# Mutating a minibinder against a TfoX N-terminal domain-containing protein

The target is a TfoX N-terminal domain-containing protein from an unclassified Anaerotruncus.

Target sequence: MASTPDFMQFVEEQLREAGAISHYKMMGDYVVYCDLKVVGAVCGNQFYIKRLPVSEPFFPNATPVAPTGGKDTHFLVENLEDTAFLAQLVRAVCDALPPPKPKKRKEKAT

Starting minibinder sequence: SNLNLSKEELEEYAREAPEQFEEGNFSSEDEVEFFFGKRLQVVKAYLGKKKVKKAEKLYRQIRIYLKQGDIKKMKELGKEFLKIYFEAIAKALN

This is the structural model for those sequences.
Amino acid sequence: MASTPDFMQFVEEQLREAGAISHYKMMGDYVVYCDLKVVGAVCGNQFYIKRLPVSEPFFPNATPVAPTGGKDTHFLVENLEDTAFLAQLVRAVCDALPPPKPKKRKEKAT
Amino acid sequence: SNLNLSKEELEEYAREAPEQFEEGNFSSEDEVEFFFGKRLQVVKAYLGKKKVKKAEKLYRQIRIYLKQGDIKKMKELGKEFLKIYFEAIAKALN
């Protein structure tokens, strides 16, 4: 099942204390960025955070999942009400990731 | 094994593909997974083994060239992948 724009907007609101939150829609779901770094995804109206050494302590009893298929690369974030928890989690993931690569410029003029 | 996508979803996602492919800054494996990995599931749902194996090989190669920073080659393989994807869309809609 695809994700709704309203749910993505809600997720952005709940994450805003972590940094500059943005998203990009692909095939009905969303890639989620903090400070232009990919920190997670919204798939099937659920939010998933990237599995990293820094995010694992936030989920001591959770089994990693694969929100787009393939390897278990994420954790499901079940509680989207605790904005202090979310800010700590997303900030930790974002700070552990390398700087974002420059975006490719469009070659066509409009 | 078949995707549970509506005809409208298949058409919408097919229309998105060319522009997102051209605009995409595939700077991470997450972005490649979202664009190509999800579309590979459509290929698997509607095409036979020979085309599926070719698409799977292209997907693996796209990830390799992304890691090497060879965006030109990654984009060349991406175009080949999309030809197979559009063949799957045509089959799914007919």
């Amino acid at each position: 099942m695809a994700s709704t724009p309203d749910f993505m907007q809600f997720v952005e609101e709940q994450l805003r204390e972590a940094g500059a939150i943005s998203h990009y829609k692909m095939m009905g779901d969303y890639v989620v960025y903090c400070d232009l770094k990919v920190v997670g995804a919204v798939c099937g109206n659920q939010f998933y955070i990237k599995r990293l050494p820094v995010s694992e302590p936030f989920f001591p009893n959770a089994t990693p999942v694969a929100p787009t298929g393939g390897k278990d690369t994420h954790f499901l974030v079940e509680n989207l009400e605790d904005t202090a928890f979310l800010a700590q989690l997303v900030r930790a993931v974002c700070d552990a990731l390398p700087p974002p690569k420059p975006k490719k410029r469009k070659e066509k003029a409009t | 094994s078949n995707l549970n996508l509506s005809k409208e979803e298949l058409e919408e996602y097919a229309r998105e593909a060319p522009e997102q492919f051209e605009e995409g800054n595939f700077s991470s494996e997450d972005e490649v997974e979202f664009f190509f990995g999800k579309r590979l599931q459509v290929v698997k749902a509607y095409l036979g083994k020979k085309k599926v194996k070719k698409a799977e090989k292209l997907y693996r190669q796209i990830r390799i060239y992304l890691k090497q920073g060879d965006i030109k080659k990654m984009k060349e393989l991406g175009k080949e992948f999309l030809k197979i994807y559009f063949e799957a869309i045509a089959k799914a809609l007919n």

All structures here are computer models, and every effect on binding is predicted from them rather than measured.

## The binder's first two helices

The first mutant is p.Glu23Asp+p.Gly37Gln. In the starting template, binder Glu23 rests against target Lys106, while Gly37 has no consistent partner. There is reason to expect that the pair makes binding stronger. Asp23 gives up the lysine, but Gln37 lies along the target loop of Thr68, Gly69 and Gly70. Covering this loop plausibly supplies the gain, though neither mutation is tested alone. Both enter the template.

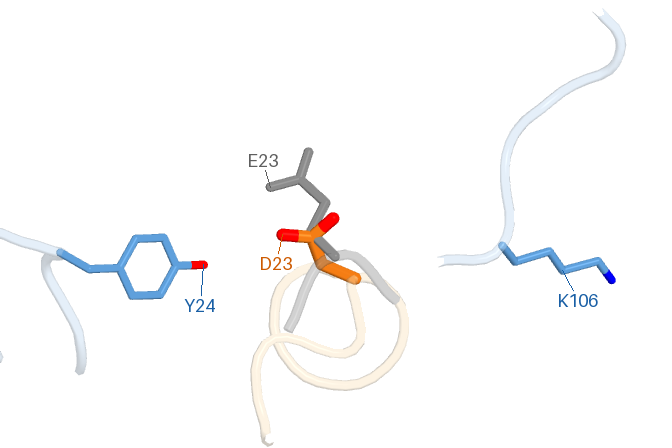
The p.Glu23Asp site with target Tyr24 and Lys106, showing the old side chain in gray, the new one in orange and target residues in blue. Each close-up shows one of several predicted models, with close polar atoms joined by dashes; a bond that most other predictions lack is treated as absent in the text.

The mutation p.Lys38Phe replaces a helix 2 lysine that touches target Met27 and Thr68 and forms a salt bridge with Asp29. Relative to the template, it is likely very detrimental to binding. Phe38 still meets Met27 and Thr68 but cannot pair with the aspartate, which suggests that hydrophobic contact is no substitute for the charge. Lys38 stays.

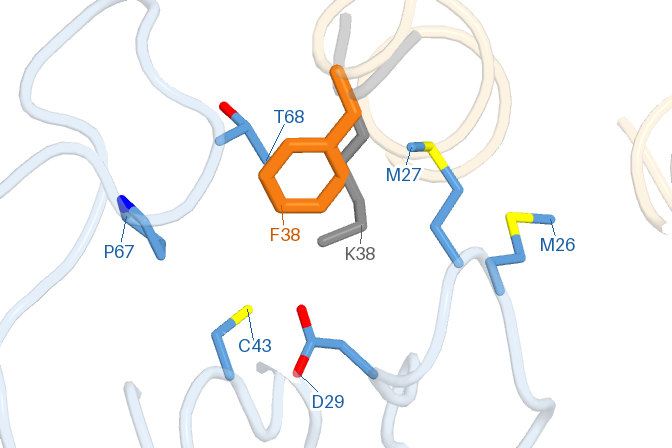
The p.Lys38Phe site among target residues including Met27, Asp29 and Thr68.

In helix 1, p.Glu9Leu+p.Glu16Lys changes Glu9, which grazes target Ala2, and Glu16, which hydrogen-bonds to the target Met27 backbone. Predicted binding trails far behind the template's. Neither new residue holds a contact. The lost bond may matter, as may removing negative charge opposite a lysine-rich target.

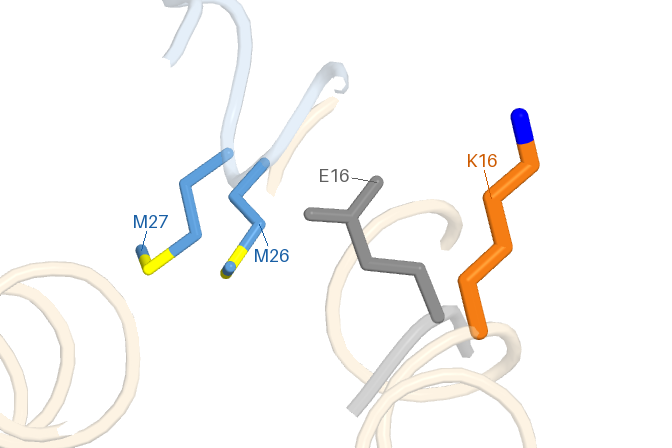
The p.Glu16Lys site with target Met26 and Met27.

With p.Gln37Thr+p.Arg39Glu, helix 2 changes at the glutamine along target Thr68 to Gly70 and the arginine against target Met27. The mutant is expected to fall well short of the template. Thr37 hydrogen-bonds to Thr68 but leaves the glycines uncovered, and Glu39 still touches Met27. Either the shorter reach or the charge reversal could be responsible.

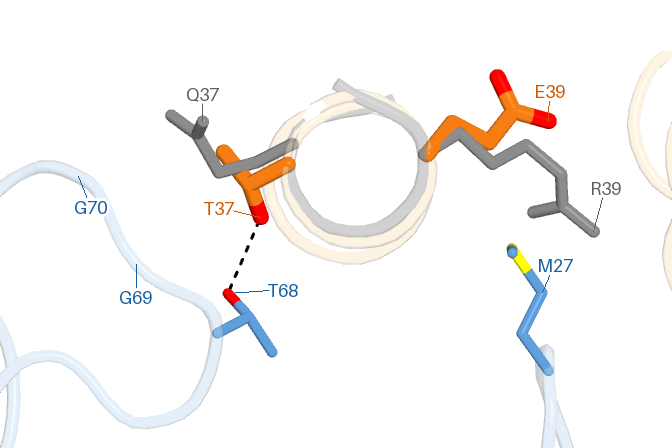
The p.Gln37Thr+p.Arg39Glu sites with target Met27, Thr68, Gly69 and Gly70.

The mutant p.Glu16Ile+p.Asp30Tyr alters Glu16, bonded to the target Met27 backbone, and helix 2 Asp30, which touches target Val38 and forms a salt bridge with Lys50. The computed result is a large loss in affinity. Tyr30 reaches further, adding target Val31, Asp72 and a hydrogen bond to His74, while Ile16 disengages. The wider contact apparently fails to repay the lost salt bridge and backbone bond.

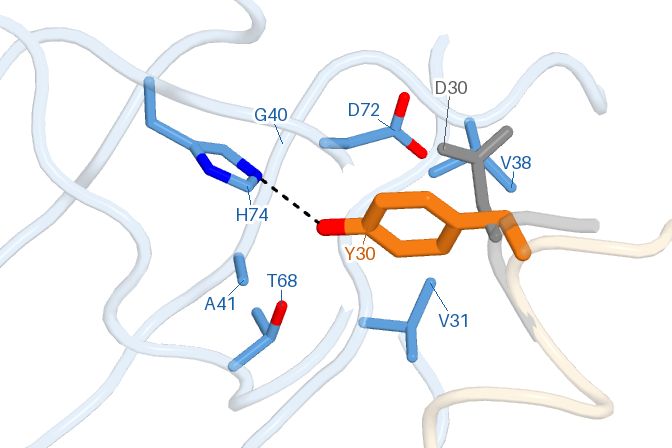
The p.Asp30Tyr site among target residues including Val31, Val38, Asp72 and His74.

## Around target Met26 and Met27

In p.Glu16Phe+p.Phe26Trp, the same hydrogen-bonding glutamate changes along with a binder loop phenylalanine that brushes target Met26. Built from the template, this mutant is modelled as much the weaker binder. Neither new ring finds a lasting partner. Loss of the Glu16 bond is again a candidate cause, again confounded by a second mutation.

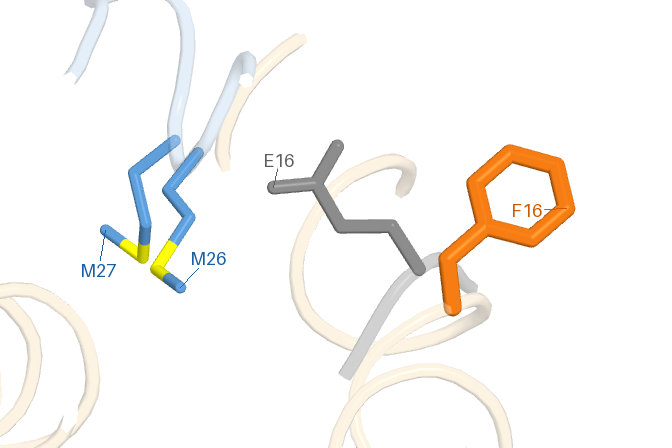
The p.Glu16Phe site with target Met26 and Met27.

The single mutation p.Tyr13Leu replaces a helix 1 tyrosine that covers target Met27 and Gly28 and, in this template, hydrogen-bonds to the Met27 backbone. There is reason to expect much weaker binding. Leu13 keeps only the contact with Met27, so the ring's reach, its hydroxyl or both seem important.

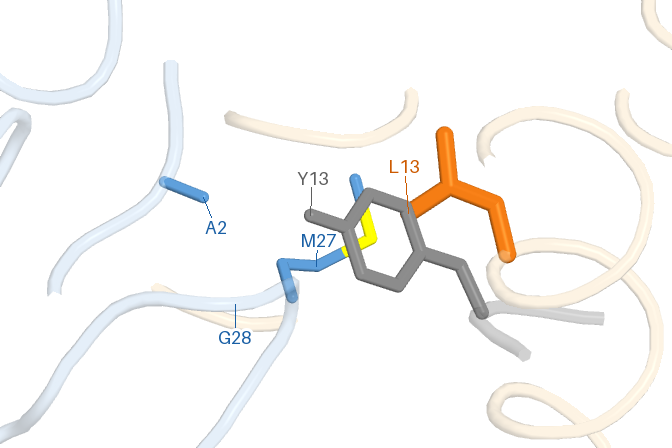
The p.Tyr13Leu site with target Ala2, Met27 and Gly28.

The mutant p.Gln20Glu+p.Ser28Asn changes helix 1 Gln20, which touches target Tyr24 and bonds to the Lys25 backbone, and loop Ser28, which skims target Val38. The pair is likely beneficial for binding. Glu20 lies against target Met26 and takes over the Met27 backbone bond from binder Glu16, while Asn28 stays peripheral. Binder Glu22, Asn25 and Gln41 gain hydrogen bonds to target Lys103, Lys101 and Gly69, respectively. A carboxylate suits a backbone NH, which may explain the gain, although its share is not isolated. Both mutations join the template.

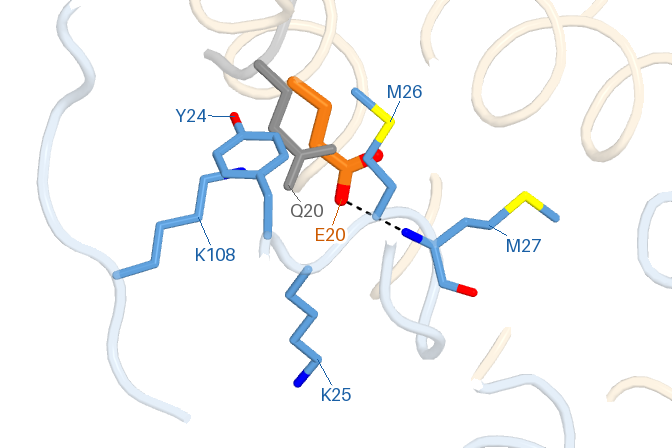
The p.Gln20Glu site with target Tyr24, Lys25, Met26, Met27 and Lys108.

## The binder's connecting loop and helix 1

In p.Tyr13Ile+p.Gly24Arg, the tyrosine over target Met27 and Gly28 changes together with a loop glycine whose backbone bonds to target Lys103. Predicted binding falls far below the template's. The mutant cannot be placed reliably on the target, so contacts offer no explanation, though the earlier leucine result makes the loss of Tyr13 a suspect.

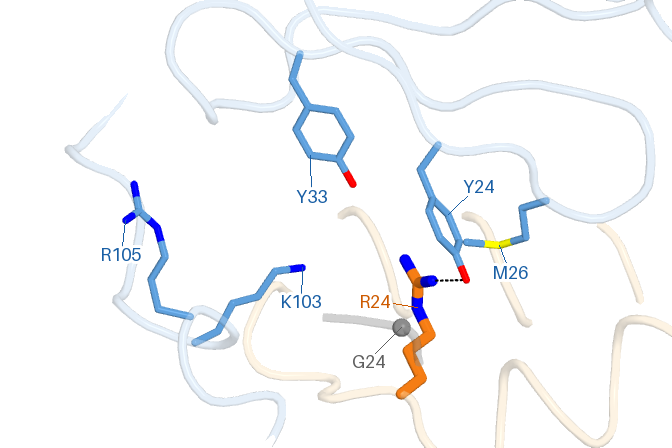
The p.Gly24Arg site with target Tyr24, Met26, Tyr33, Lys103 and Arg105.

The mutation p.Gly24Leu changes only that glycine, with its backbone bond to target Lys103. The mutant is expected to surpass the template in binding. Leu24 settles against target Met26, and binder Ser27 meets target Lys101, although some hydrogen bonds elsewhere lapse. Leucine probably helps bury the methionine, which binder Phe34 and Phe35 also touch. This mutant becomes the template.

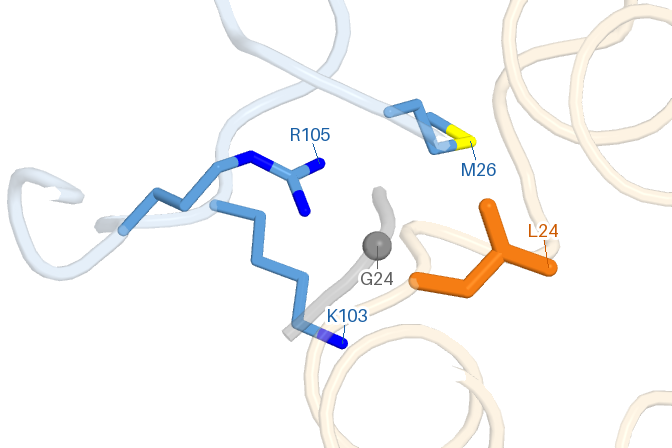
The p.Gly24Leu site with target Met26, Lys103 and Arg105.

Next, p.Glu16Leu+p.Leu24Asp replaces Glu16, now only grazing target Met27, and the leucine on target Met26. The prediction is a large loss in affinity. Leu16 has no regular partner, and Asp24 leaves Met26 for faint contact with target Lys103 and Lys104. Uncovering the methionine is a plausible cause, which a new salt bridge from binder Glu31 to Lys103 does not offset.

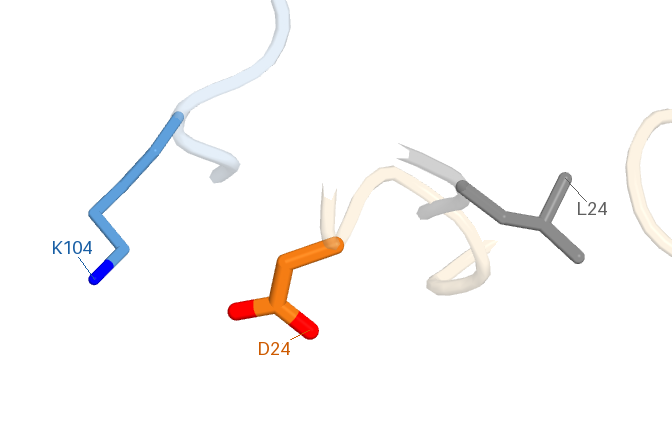
The p.Leu24Asp site with target Lys104, the old binder laid onto the new pose.

The mutant p.Glu16Val+p.Glu19Leu changes Glu16, at the fringe of target Met27, and Glu19, which has no stable contact. It is modelled as about as strong a binder as the template, which is retained. Neither new side chain engages the target. Glu16 thus looks dispensable here, perhaps because Glu20 now supplies the backbone bond, and this points toward Asp24 as the previous mutant's problem.

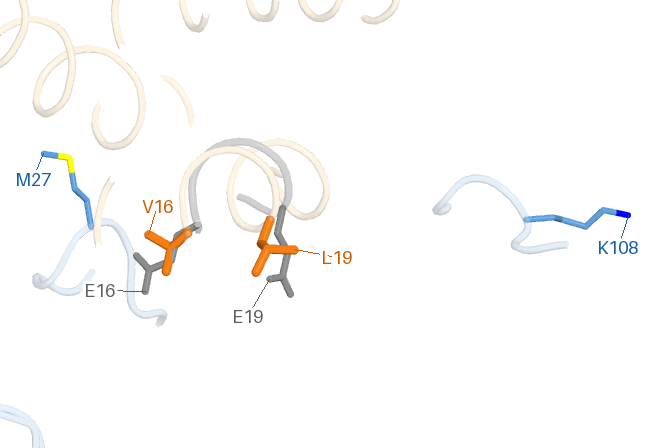
The p.Glu16Val+p.Glu19Leu sites with target Met27 and Lys108.

## The target's strands and Thr68 loop

In helix 2, p.Phe34Ile+p.Gln41Tyr changes Phe34, nestled among target Met26, Asp29, Tyr30, Val31, Ala41, Cys43 and Thr68, and Gln41, which touches target Gly69. The pair is likely highly detrimental to binding. Ile34 retains only Met26 and Thr68, and Tyr41 hardly reaches the loop. The smaller, branched isoleucine probably leaves the ring's pocket underfilled, though Tyr41 may share the blame.

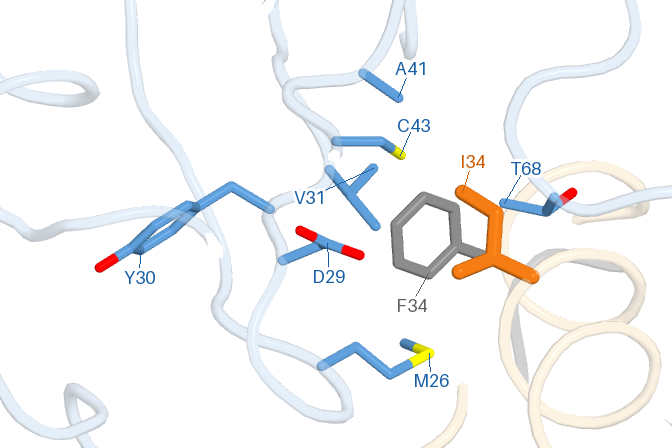
The p.Phe34Ile site with target Met26, Asp29, Tyr30, Val31, Ala41, Cys43 and Thr68.

The mutation p.Glu20Pro replaces the glutamate that touches target Met26 and bonds to the Met27 backbone. Computed binding lags far behind the template's. Pro20 loses both interactions and merely brushes target Tyr24. Its side chain cannot accept a hydrogen bond, and it may also distort helix 1.

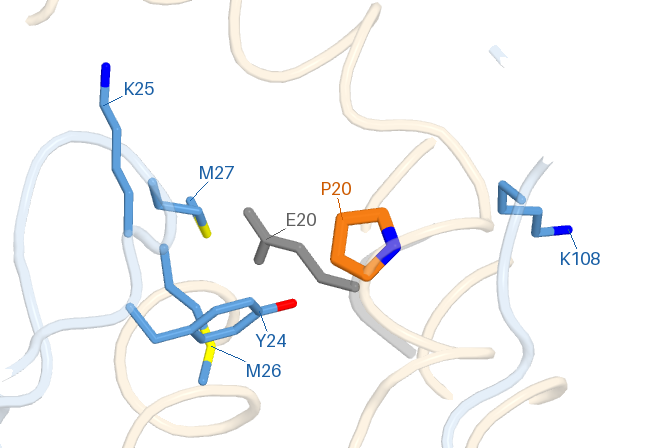
The p.Glu20Pro site with target Tyr24, Lys25, Met26, Met27 and Lys108.

With p.Leu24Arg, the loop leucine against target Met26 changes alone. The mutant is expected to fall far short of the template. Arg24 still touches Met26, adds target Tyr24 and hydrogen-bonds to target Tyr33, but binder Asn25 and Ser27 release target Lys101. Its own contacts do not explain the loss; a positive charge may be costly beside the methionine and the target's lysine-rich tail.

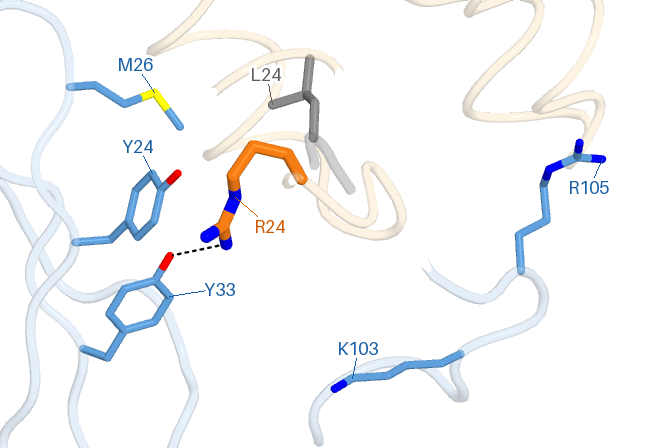
The p.Leu24Arg site with target Tyr24, Met26, Tyr33, Lys103 and Arg105.

The mutant p.Glu20Gln+p.Gln37Gly restores the starting residues in place of Glu20, on target Met26 and Met27, and Gln37, on target Thr68 and Gly70. The prediction is a loss in affinity. Gln20 keeps Met26 but bonds to the target Lys25 backbone, leaving Met27 to binder Glu16, and Gly37 scarcely meets Thr68. This supports keeping Glu20 and Gln37 without separating their contributions.

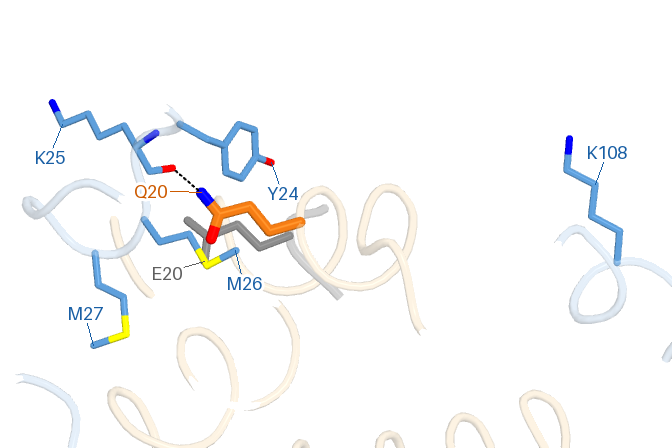
The p.Glu20Gln site with target Tyr24, Lys25, Met26, Met27 and Lys108.

## The whole interface

The best design carries p.Gln20Glu+p.Glu23Asp+p.Gly24Leu+p.Ser28Asn+p.Gly37Gln. It is predicted to bind far better than the starting design, and its interface is modelled with confidence.

Final sequence: SNLNLSKEELEEYAREAPEEFEDLNFSNEDEVEFFFQKRLQVVKAYLGKKKVKKAEKLYRQIRIYLKQGDIKKMKELGKEFLKIYFEAIAKALN

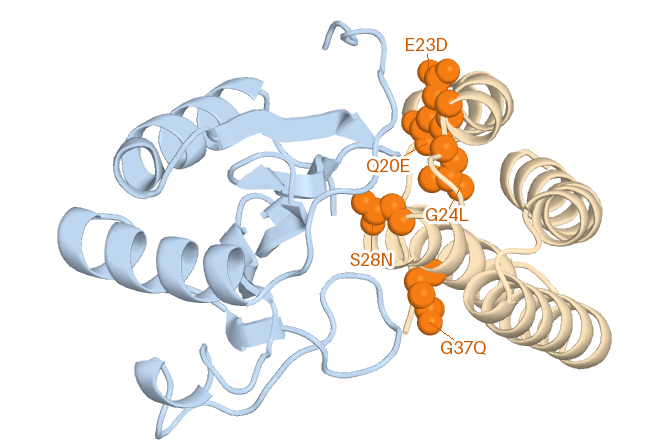
The final complex, with the target in pale blue, the binder in pale orange and side chains that differ from the start as orange spheres.

The predictions favor a binder that surrounds target Met26 and Met27 with nonpolar surface: a tyrosine at binder position 13, a leucine at 24 and, on the evidence of a paired mutation, a phenylalanine at 34 reaching into the pocket on the target's strands. Around these, they favor specific polar partners, with Lys38 pairing with target Asp29 and Glu20 accepting a bond from the target Met27 backbone. Paired mutations also support Asp30 opposite target Lys50, Gln37 along the target's Thr68 loop and possibly Arg39 beside Met27. Binder positions 16 and 19 tolerate valine and leucine in a template that has Glu20.

The models argue against a charged residue at binder position 24, proline at 20, aliphatic replacements for the rings at 13 and 34, and trading either salt bridge for an aromatic side chain, even one that touches more of the target.